A phenylalanine on a helix of the target, a lipocalin, lay at the centre of the binding site, with other aromatic side chains nearby and charged ones around the rim. The binder was an 84-residue helical miniprotein. All binding outcomes rested on computed assessments of predicted structures, and nothing was measured.

Target sequence: MKLLVLFATLGLAACQVKQEGNPDWADETKFGEYQNSWQSIQGDQASRYYLYQSTYNTDPIWGEEFYCVSVTGTVDQTAEKTVNAKILYKNKVHKELQTSEEKVTAIKTYGYTKQENGIMYLAKEGQTFNDTLVFSDDNCDIFYTGDKNFELWVNEKKIKGVPSCCKFAFSYFARNFGKIHNIYTDDCYLAPGSVAGESK

Starting binder: EEDLFLEAIKLLKLLDKYLEKHGEKVSPEQIYKEAKKHSDDFQDILEEAYEEAIDEDDPKEAAEKLAENLFEKFFEFFEEIEEE

The predicted pose of the binder on its target:
Amino acid sequence: MKLLVLFATLGLAACQVKQEGNPDWADETKFGEYQNSWQSIQGDQASRYYLYQSTYNTDPIWGEEFYCVSVTGTVDQTAEKTVNAKILYKNKVHKELQTSEEKVTAIKTYGYTKQENGIMYLAKEGQTFNDTLVFSDDNCDIFYTGDKNFELWVNEKKIKGVPSCCKFAFSYFARNFGKIHNIYTDDCYLAPGSVAGESK
Amino acid sequence: EEDLFLEAIKLLKLLDKYLEKHGEKVSPEQIYKEAKKHSDDFQDILEEAYEEAIDEDDPKEAAEKLAENLFEKFFEFFEEIEEE
Repeated sequence: MKLLVLFATLGLAACQVKQEGNPDWADETKFGEYQNSWQSIQGDQASRYYLYQSTYNTDPIWGEEFYCVSVTGTVDQTAEKTVNAKILYKNKVHKELQTSEEKVTAIKTYGYTKQENGIMYLAKEGQTFNDTLVFSDDNCDIFYTGDKNFELWVNEKKIKGVPSCCKFAFSYFARNFGKIHNIYTDDCYLAPGSVAGESK
Repeated sequence: EEDLFLEAIKLLKLLDKYLEKHGEKVSPEQIYKEAKKHSDDFQDILEEAYEEAIDEDDPKEAAEKLAENLFEKFFEFFEEIEEE
């Protein structure tokens, strides 16, 4: 738990002062190799990813106090860099798995020129939202949402023992938030092939 | 600070890869020596994390403890920098 002194200016002054324009992690030369969003969302076709932790737990689509959130996807061969995502979730009102389906497209954010580092999805009423991939590897993805929250998604093969790199990276990006929500618990686990109609 | 973050990330990824690749045959000493080659800034943290981990009888458990120790020490390090 952070000390009360942490309510003052956060982080190293040199690093924090460089925030005019892009956030520190939005530097394609320095961080781009960890931020390939097209590669990340393609992975949803091969494995389920669980939302392990996040800085928020209420969403217009997933509802209030959401938990047991996970995603699978299928590449949409009719559109460039697009995946049809199937998201499962539970919340305060609905204790049975709910489903949300979204078309998700890899995009460039923060002025990137070499590769896609974010995703765009269409919300209700035709409004689009952009999330940015701030860190990723074979085991996990960390997104910065359009509502300025962070999400840690973990591959099903690692969800029972989340790698130290993933946990450290998320703790670093979420360091200024007062509460981290544990969205995944062991009761959330879905054995591969146990969900009817999982593949789209 | 971004350079230090990336250095810590690379060290933790190296550890995670070693643990996955070697399973029961993992050597905590070899992980430690390899990690030291890849760090200019975290030599003291690596040494402390290693020394606190080698009391485990089982080499795999010691290597897992090393990873856990590094995670904790890196988090404390970055938290202290943030408070300054």

Helices 1 and 4 of this first working design met around the central residue, target Phe168. Replacements below always refer to the binder.

## Positions 5, 16 and 20

The first mutant combined Phe5→Leu, Asp16→Met and Glu20→Tyr in helix 1 and was predicted to weaken binding greatly. Phe5 had lain among target Phe31, Phe168, Ala169, Tyr172 and Phe173. Asp16 had hydrogen-bonded to the backbone of target Cys165, and Glu20 had paired with target Lys158. Losing both carboxylates may have been costly, but the mutant could not be reliably placed, and no single replacement could be blamed.

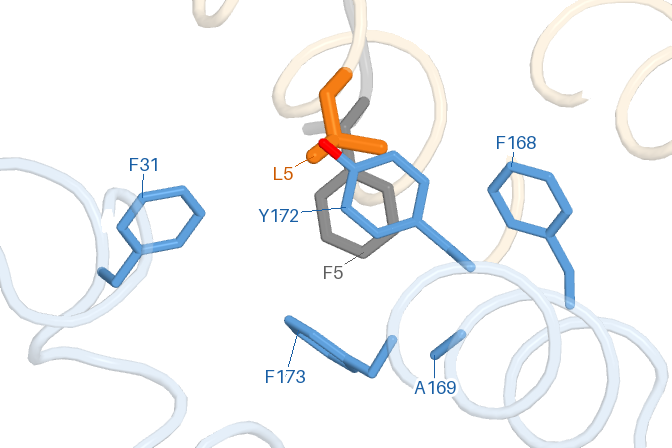
Phe5→Leu overlaid on the earlier pose near Phe31, Phe168 and Tyr172, with the old side chain gray, the new orange and target residues blue. The close-ups each come from a single predicted structure, whose polar contacts are dashed; the text goes by what most predictions agree on, which may be fewer bonds.

## Positions 6, 78 and 83

Together, Leu6→Glu, Phe78→Tyr and Glu83→Ile left predicted binding about the same. In helix 1, Leu6 had rested against target Lys30, Phe31 and Tyr34, whereas glutamate only grazed Lys30 and Tyr34. In helix 4, Tyr78 kept its contacts with target Phe168 and Tyr172, and position 83 remained uninvolved. The binder also shifted, obscuring the individual effects, and the mutant was set aside.

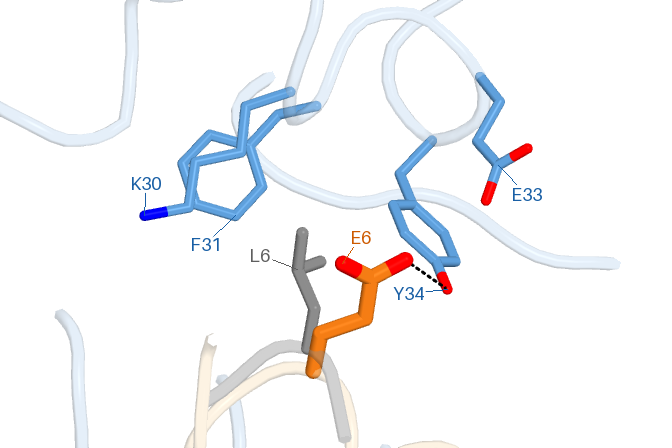
Leu6→Glu beside target Lys30, Phe31 and Tyr34.

## Position 1

Glu1→Ala, at the binder's amino terminus, made no appreciable difference to predicted binding. Glutamate had merely brushed target Tyr172, so alanine had little to lose. The starting design was retained.

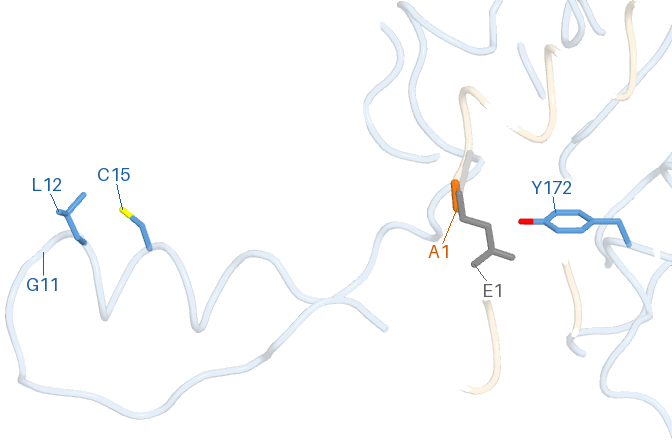
Glu1→Ala with target Tyr172 and Leu12.

## Position 5

Alone, Phe5→Leu was predicted to strengthen binding. Leucine kept target Phe168, Tyr172 and Phe173 as neighbours but relinquished Phe31 and Ala169. Meanwhile, binder Phe75 reached Phe168 and binder Lys10 reached target Tyr34. A smaller hydrophobic side chain may have let both helices settle better against this aromatic patch, which also pointed to the other replacements as the trouble in the first mutant. This became the working design.

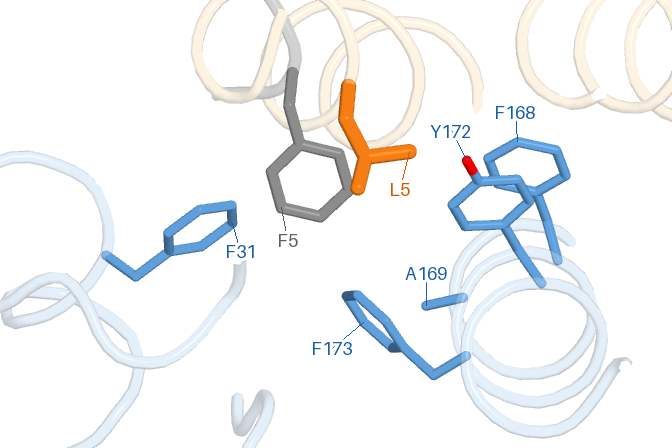
Phe5→Leu among target Phe31, Phe168, Tyr172 and Phe173.

## Position 6

Predicted binding weakened sharply with Leu6→Gln. Glutamine hydrogen-bonded to the backbone of target Lys30 and still touched Phe31, but lost Tyr34, while binder Ile9 lost target Ala169. The new bond apparently did not repay the packing, although polarity alone was an incomplete explanation, since glutamate had been tolerated in a combined mutant. Leu6 stayed.

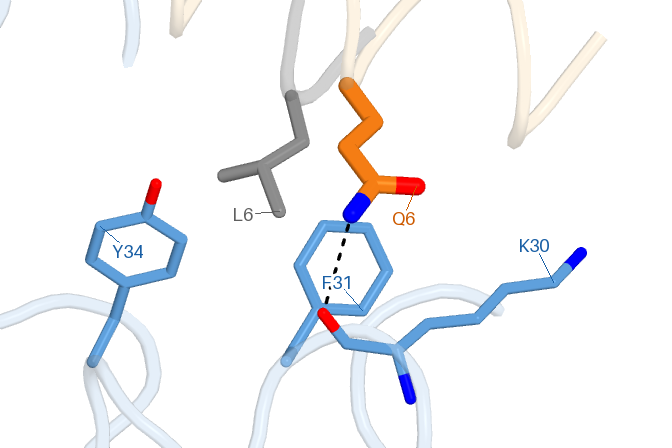
Leu6→Gln near target Lys30, Phe31 and Tyr34.

## Position 15

Leu15→Val, in helix 1, was predicted to strengthen binding and was carried forward. Neither side chain touched the target consistently, and elsewhere contacts were only lost, so the interface did not explain the gain. An indirect effect on the binder's own packing was possible.

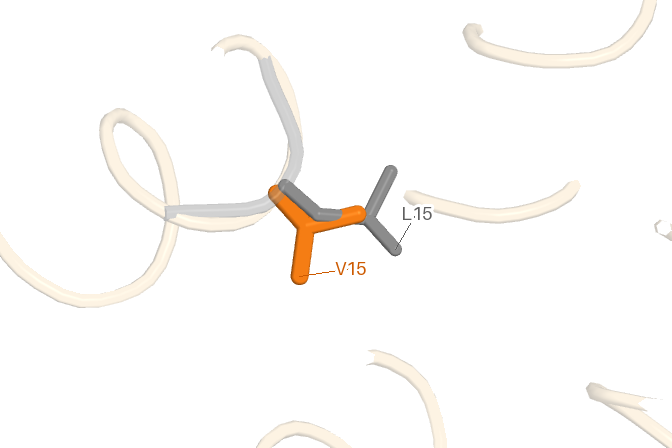
Leu15→Val, with no target residue close enough to draw.

## Position 78

With Phe78→Trp, the prediction was for weaker binding, and the mutant was dropped. Both rings lay against target Phe168 and Tyr172. The bulkier indole may have fitted less comfortably there, despite gains elsewhere that included a salt bridge from binder Asp3 to target Lys30.

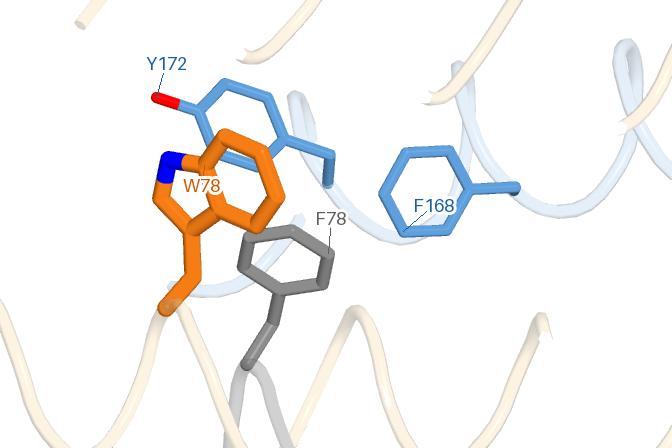
Phe78→Trp against target Phe168 and Tyr172.

## Position 71

Phe71→Leu, in helix 4, was predicted to weaken binding. Leucine preserved the contacts with target Lys167 and Phe168 and added Ser164. A flat ring probably covered the lysine's hydrocarbon chain and the neighbouring phenylalanine better than a branched side chain could. Phe71 was kept.

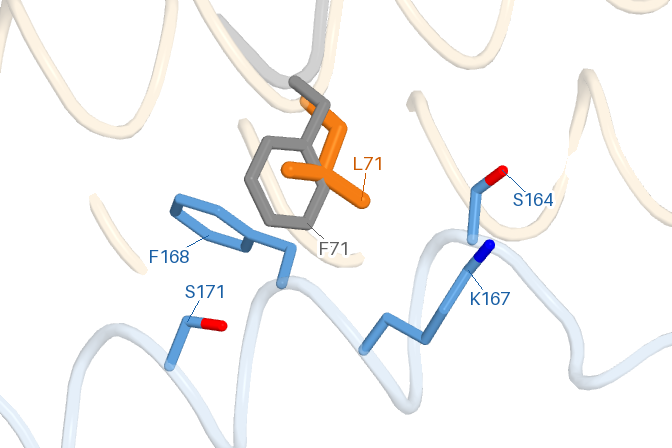
Phe71→Leu near target Ser164, Lys167 and Phe168.

## Position 74

A large loss of predicted binding followed Phe74→Met, also in helix 4. Methionine touched target Phe168 just as phenylalanine had, so the contacts did not account for so steep a fall. The working design was unchanged.

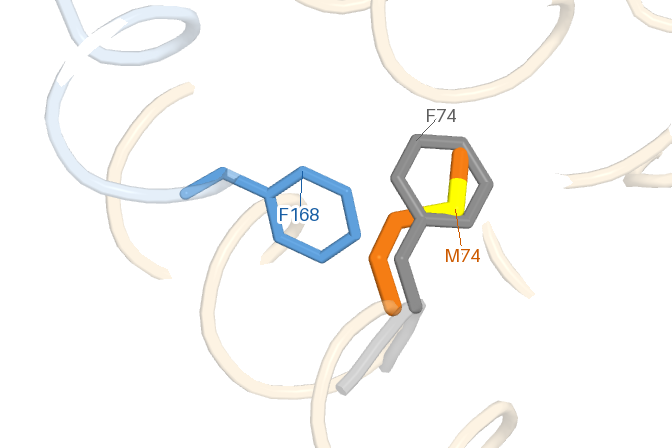
Phe74→Met beside target Phe168.

## Positions 1, 74 and 82

The combination of Glu1→Phe, Phe74→Leu and Glu82→Asp was predicted to weaken binding and was discarded. Phe1 gained a contact with target Tyr172, and Leu74 stayed against Phe168. Near the end of helix 4, the shorter Asp82 kept the salt bridge to target Arg175 and hydrogen-bonded to Tyr172. Binder Leu5, however, lost Phe168. The additions at the rim may not have offset looser central packing, though no replacement was isolated.

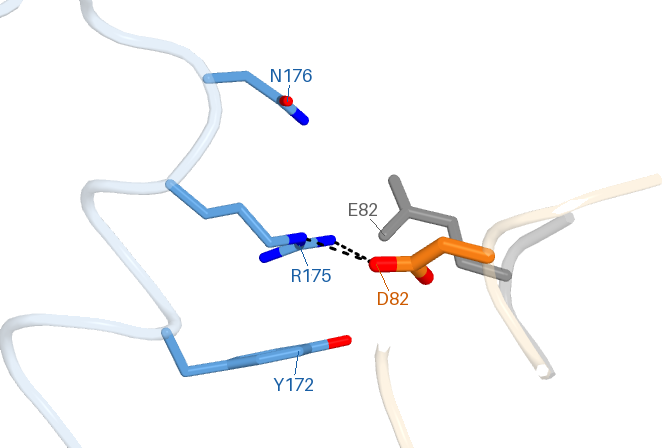
Glu82→Asp near target Tyr172 and Arg175.

## Position 81

Predicted binding hardly moved with Ile81→Leu. This helix 4 position had no lasting target contact with either isomer, which probably explained the indifference. Isoleucine remained.

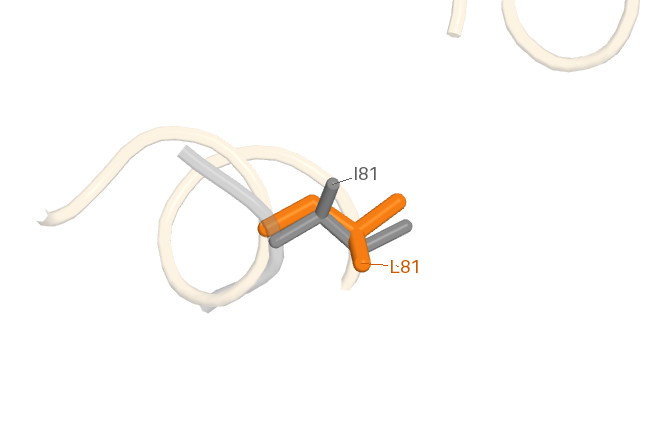
Ile81→Leu, with no target residue in drawing range.

## Position 6 revisited

Leu6→Met was predicted to weaken binding and was not adopted. Methionine met the same target rings, Phe31 and Tyr34, but binder Phe75 lost target Tyr172. Hydrophobicity alone seemed insufficient, and leucine's compact, branched shape may have suited this spot better than a flexible chain.

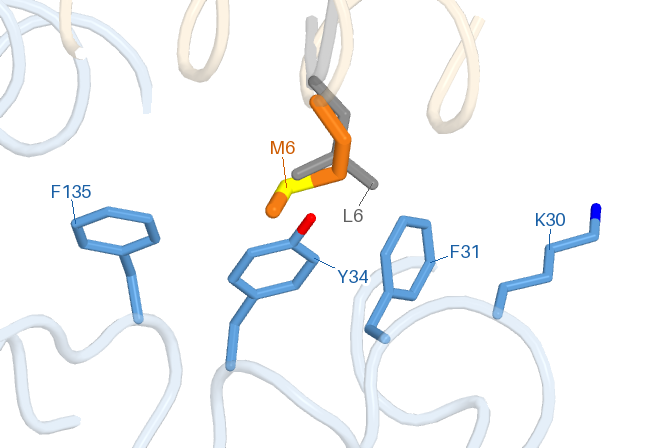
Leu6→Met near target Phe31, Tyr34 and Phe135.

## Positions 13, 16 and 71

Introducing Lys13→Leu, Asp16→Lys and Phe71→Trp gave far weaker predicted binding, and the mutant was abandoned. Lys13 had formed a salt bridge with target Asp137. Asp16 had hydrogen-bonded to target Ser164 and the backbone of Ser164 and Cys165, at the start of a helix, where exposed amide groups generally welcome a carboxylate. Lysine could not serve that role, and tryptophan added bulk beside target Lys167 and Phe168. With no dependable model of the complex, any of these could have been responsible.

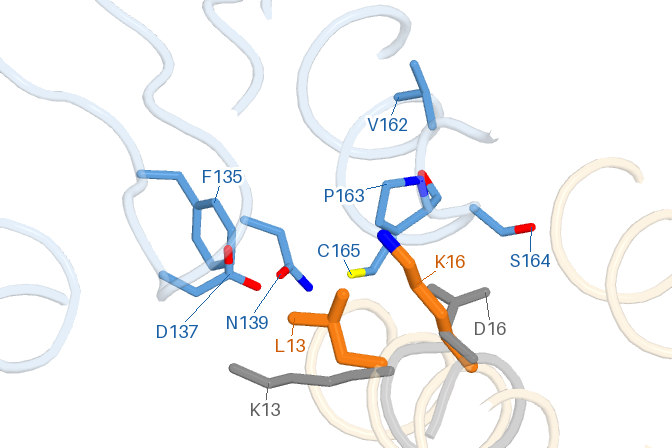
Asp16→Lys and Lys13→Leu overlaid on the earlier pose near target Asp137, Ser164 and Cys165.

## Position 3

Asp3→Met, early in helix 1, was predicted to weaken binding. Methionine leaned on target Lys30, which aspartate had only skimmed, while binder Phe75 lost target Tyr172. Removing a negative charge near the lysine may have outweighed the extra packing. Asp3 was retained.

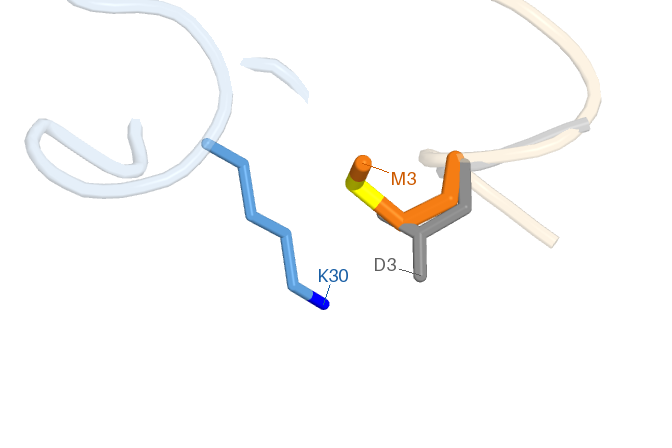
Asp3→Met beside target Lys30.

## Positions 10, 67 and 78

Lys10→Gln, Ala67→Ile and Phe78→Leu were jointly predicted to strengthen binding, and all entered the working design. Gln10 in helix 1 drew back from target Tyr34, while position 67 in helix 4 still only skirted target Ser164. Leu78 retained target Phe168 and Tyr172, and Phe168 gained binder Ala8 but lost Leu5. Less bulk at position 78 was a plausible benefit, given the tryptophan result, but the credit could not be divided.

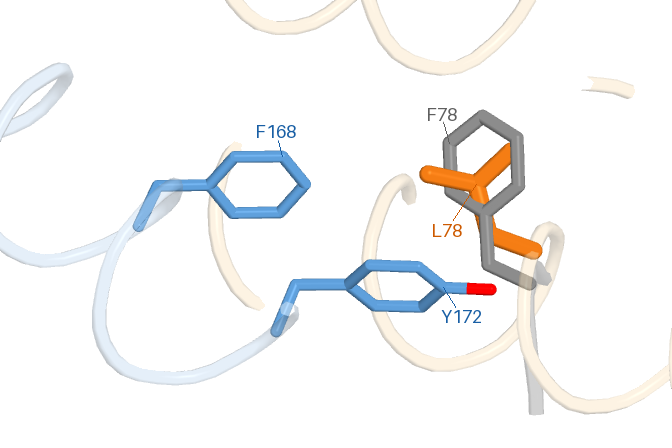
Phe78→Leu against target Phe168 and Tyr172.

## Position 74 revisited

Phe74→Gln left predicted binding essentially level and was not taken up. Glutamine still lay against target Phe168, so a ring was apparently dispensable in this background. The contacts did not reveal why it was tolerated when methionine, in an earlier design, was not.

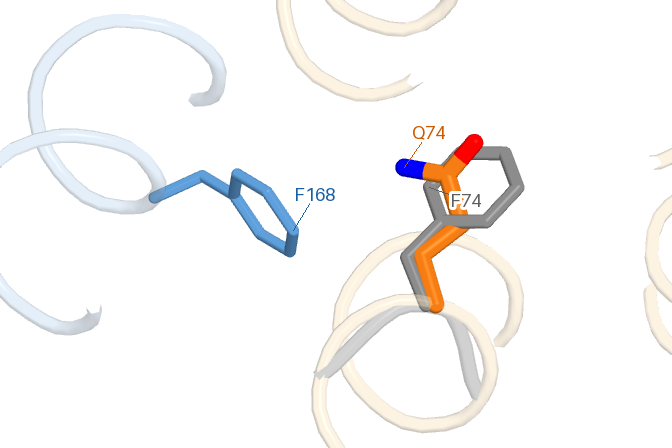
Phe74→Gln beside target Phe168.

## The resulting design

The best design carried Phe5→Leu, Lys10→Gln, Leu15→Val, Ala67→Ile and Phe78→Leu. Its interface was confidently modelled, and it was predicted to bind far more strongly than the starting design.

Final binder: EEDLLLEAIQLLKLVDKYLEKHGEKVSPEQIYKEAKKHSDDFQDILEEAYEEAIDEDDPKEAAEKLIENLFEKFFEFLEEIEEE

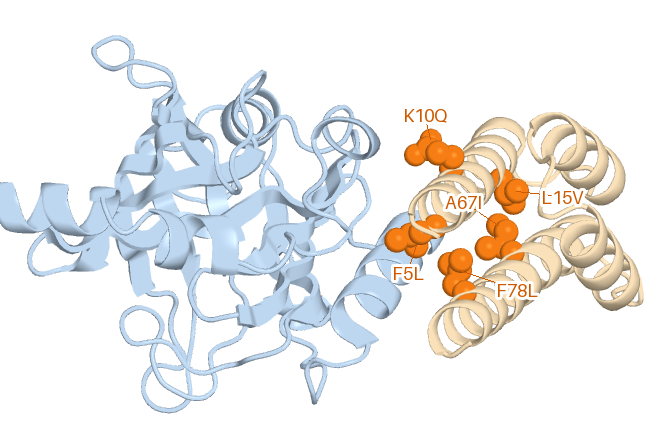
The final complex, with the target pale blue, the binder pale orange and side chains that differ from the start as orange spheres.

The predictions favored a hydrophobic enclosure for target Phe168 and Tyr172, built from binder Leu5, Ala8, Ile9, Leu12, Phe71, Phe74, Phe75 and Leu78. Leucine was preferred to phenylalanine at position 5, and to glutamine or methionine at position 6, against target Phe31 and Tyr34. Position 71 did better with phenylalanine than leucine. Position 78 accommodated leucine, whereas tryptophan there and methionine at 3 or 74 were changes to avoid. Away from the interface, valine was favored at 15.

Around this core, the best model paired binder Lys13 with target Asp137, Glu20 with Lys158 and Glu82 with Arg175, and set Asp16 against the Ser164–Cys165 backbone. None of these was tested alone, but both mutants that replaced Asp16 and a charged neighbour lost much of their predicted binding. Overall, the predictions favored keeping this polar rim and fitting the core side chains by shape, since added bulk or extra contacts were no guarantee of improvement.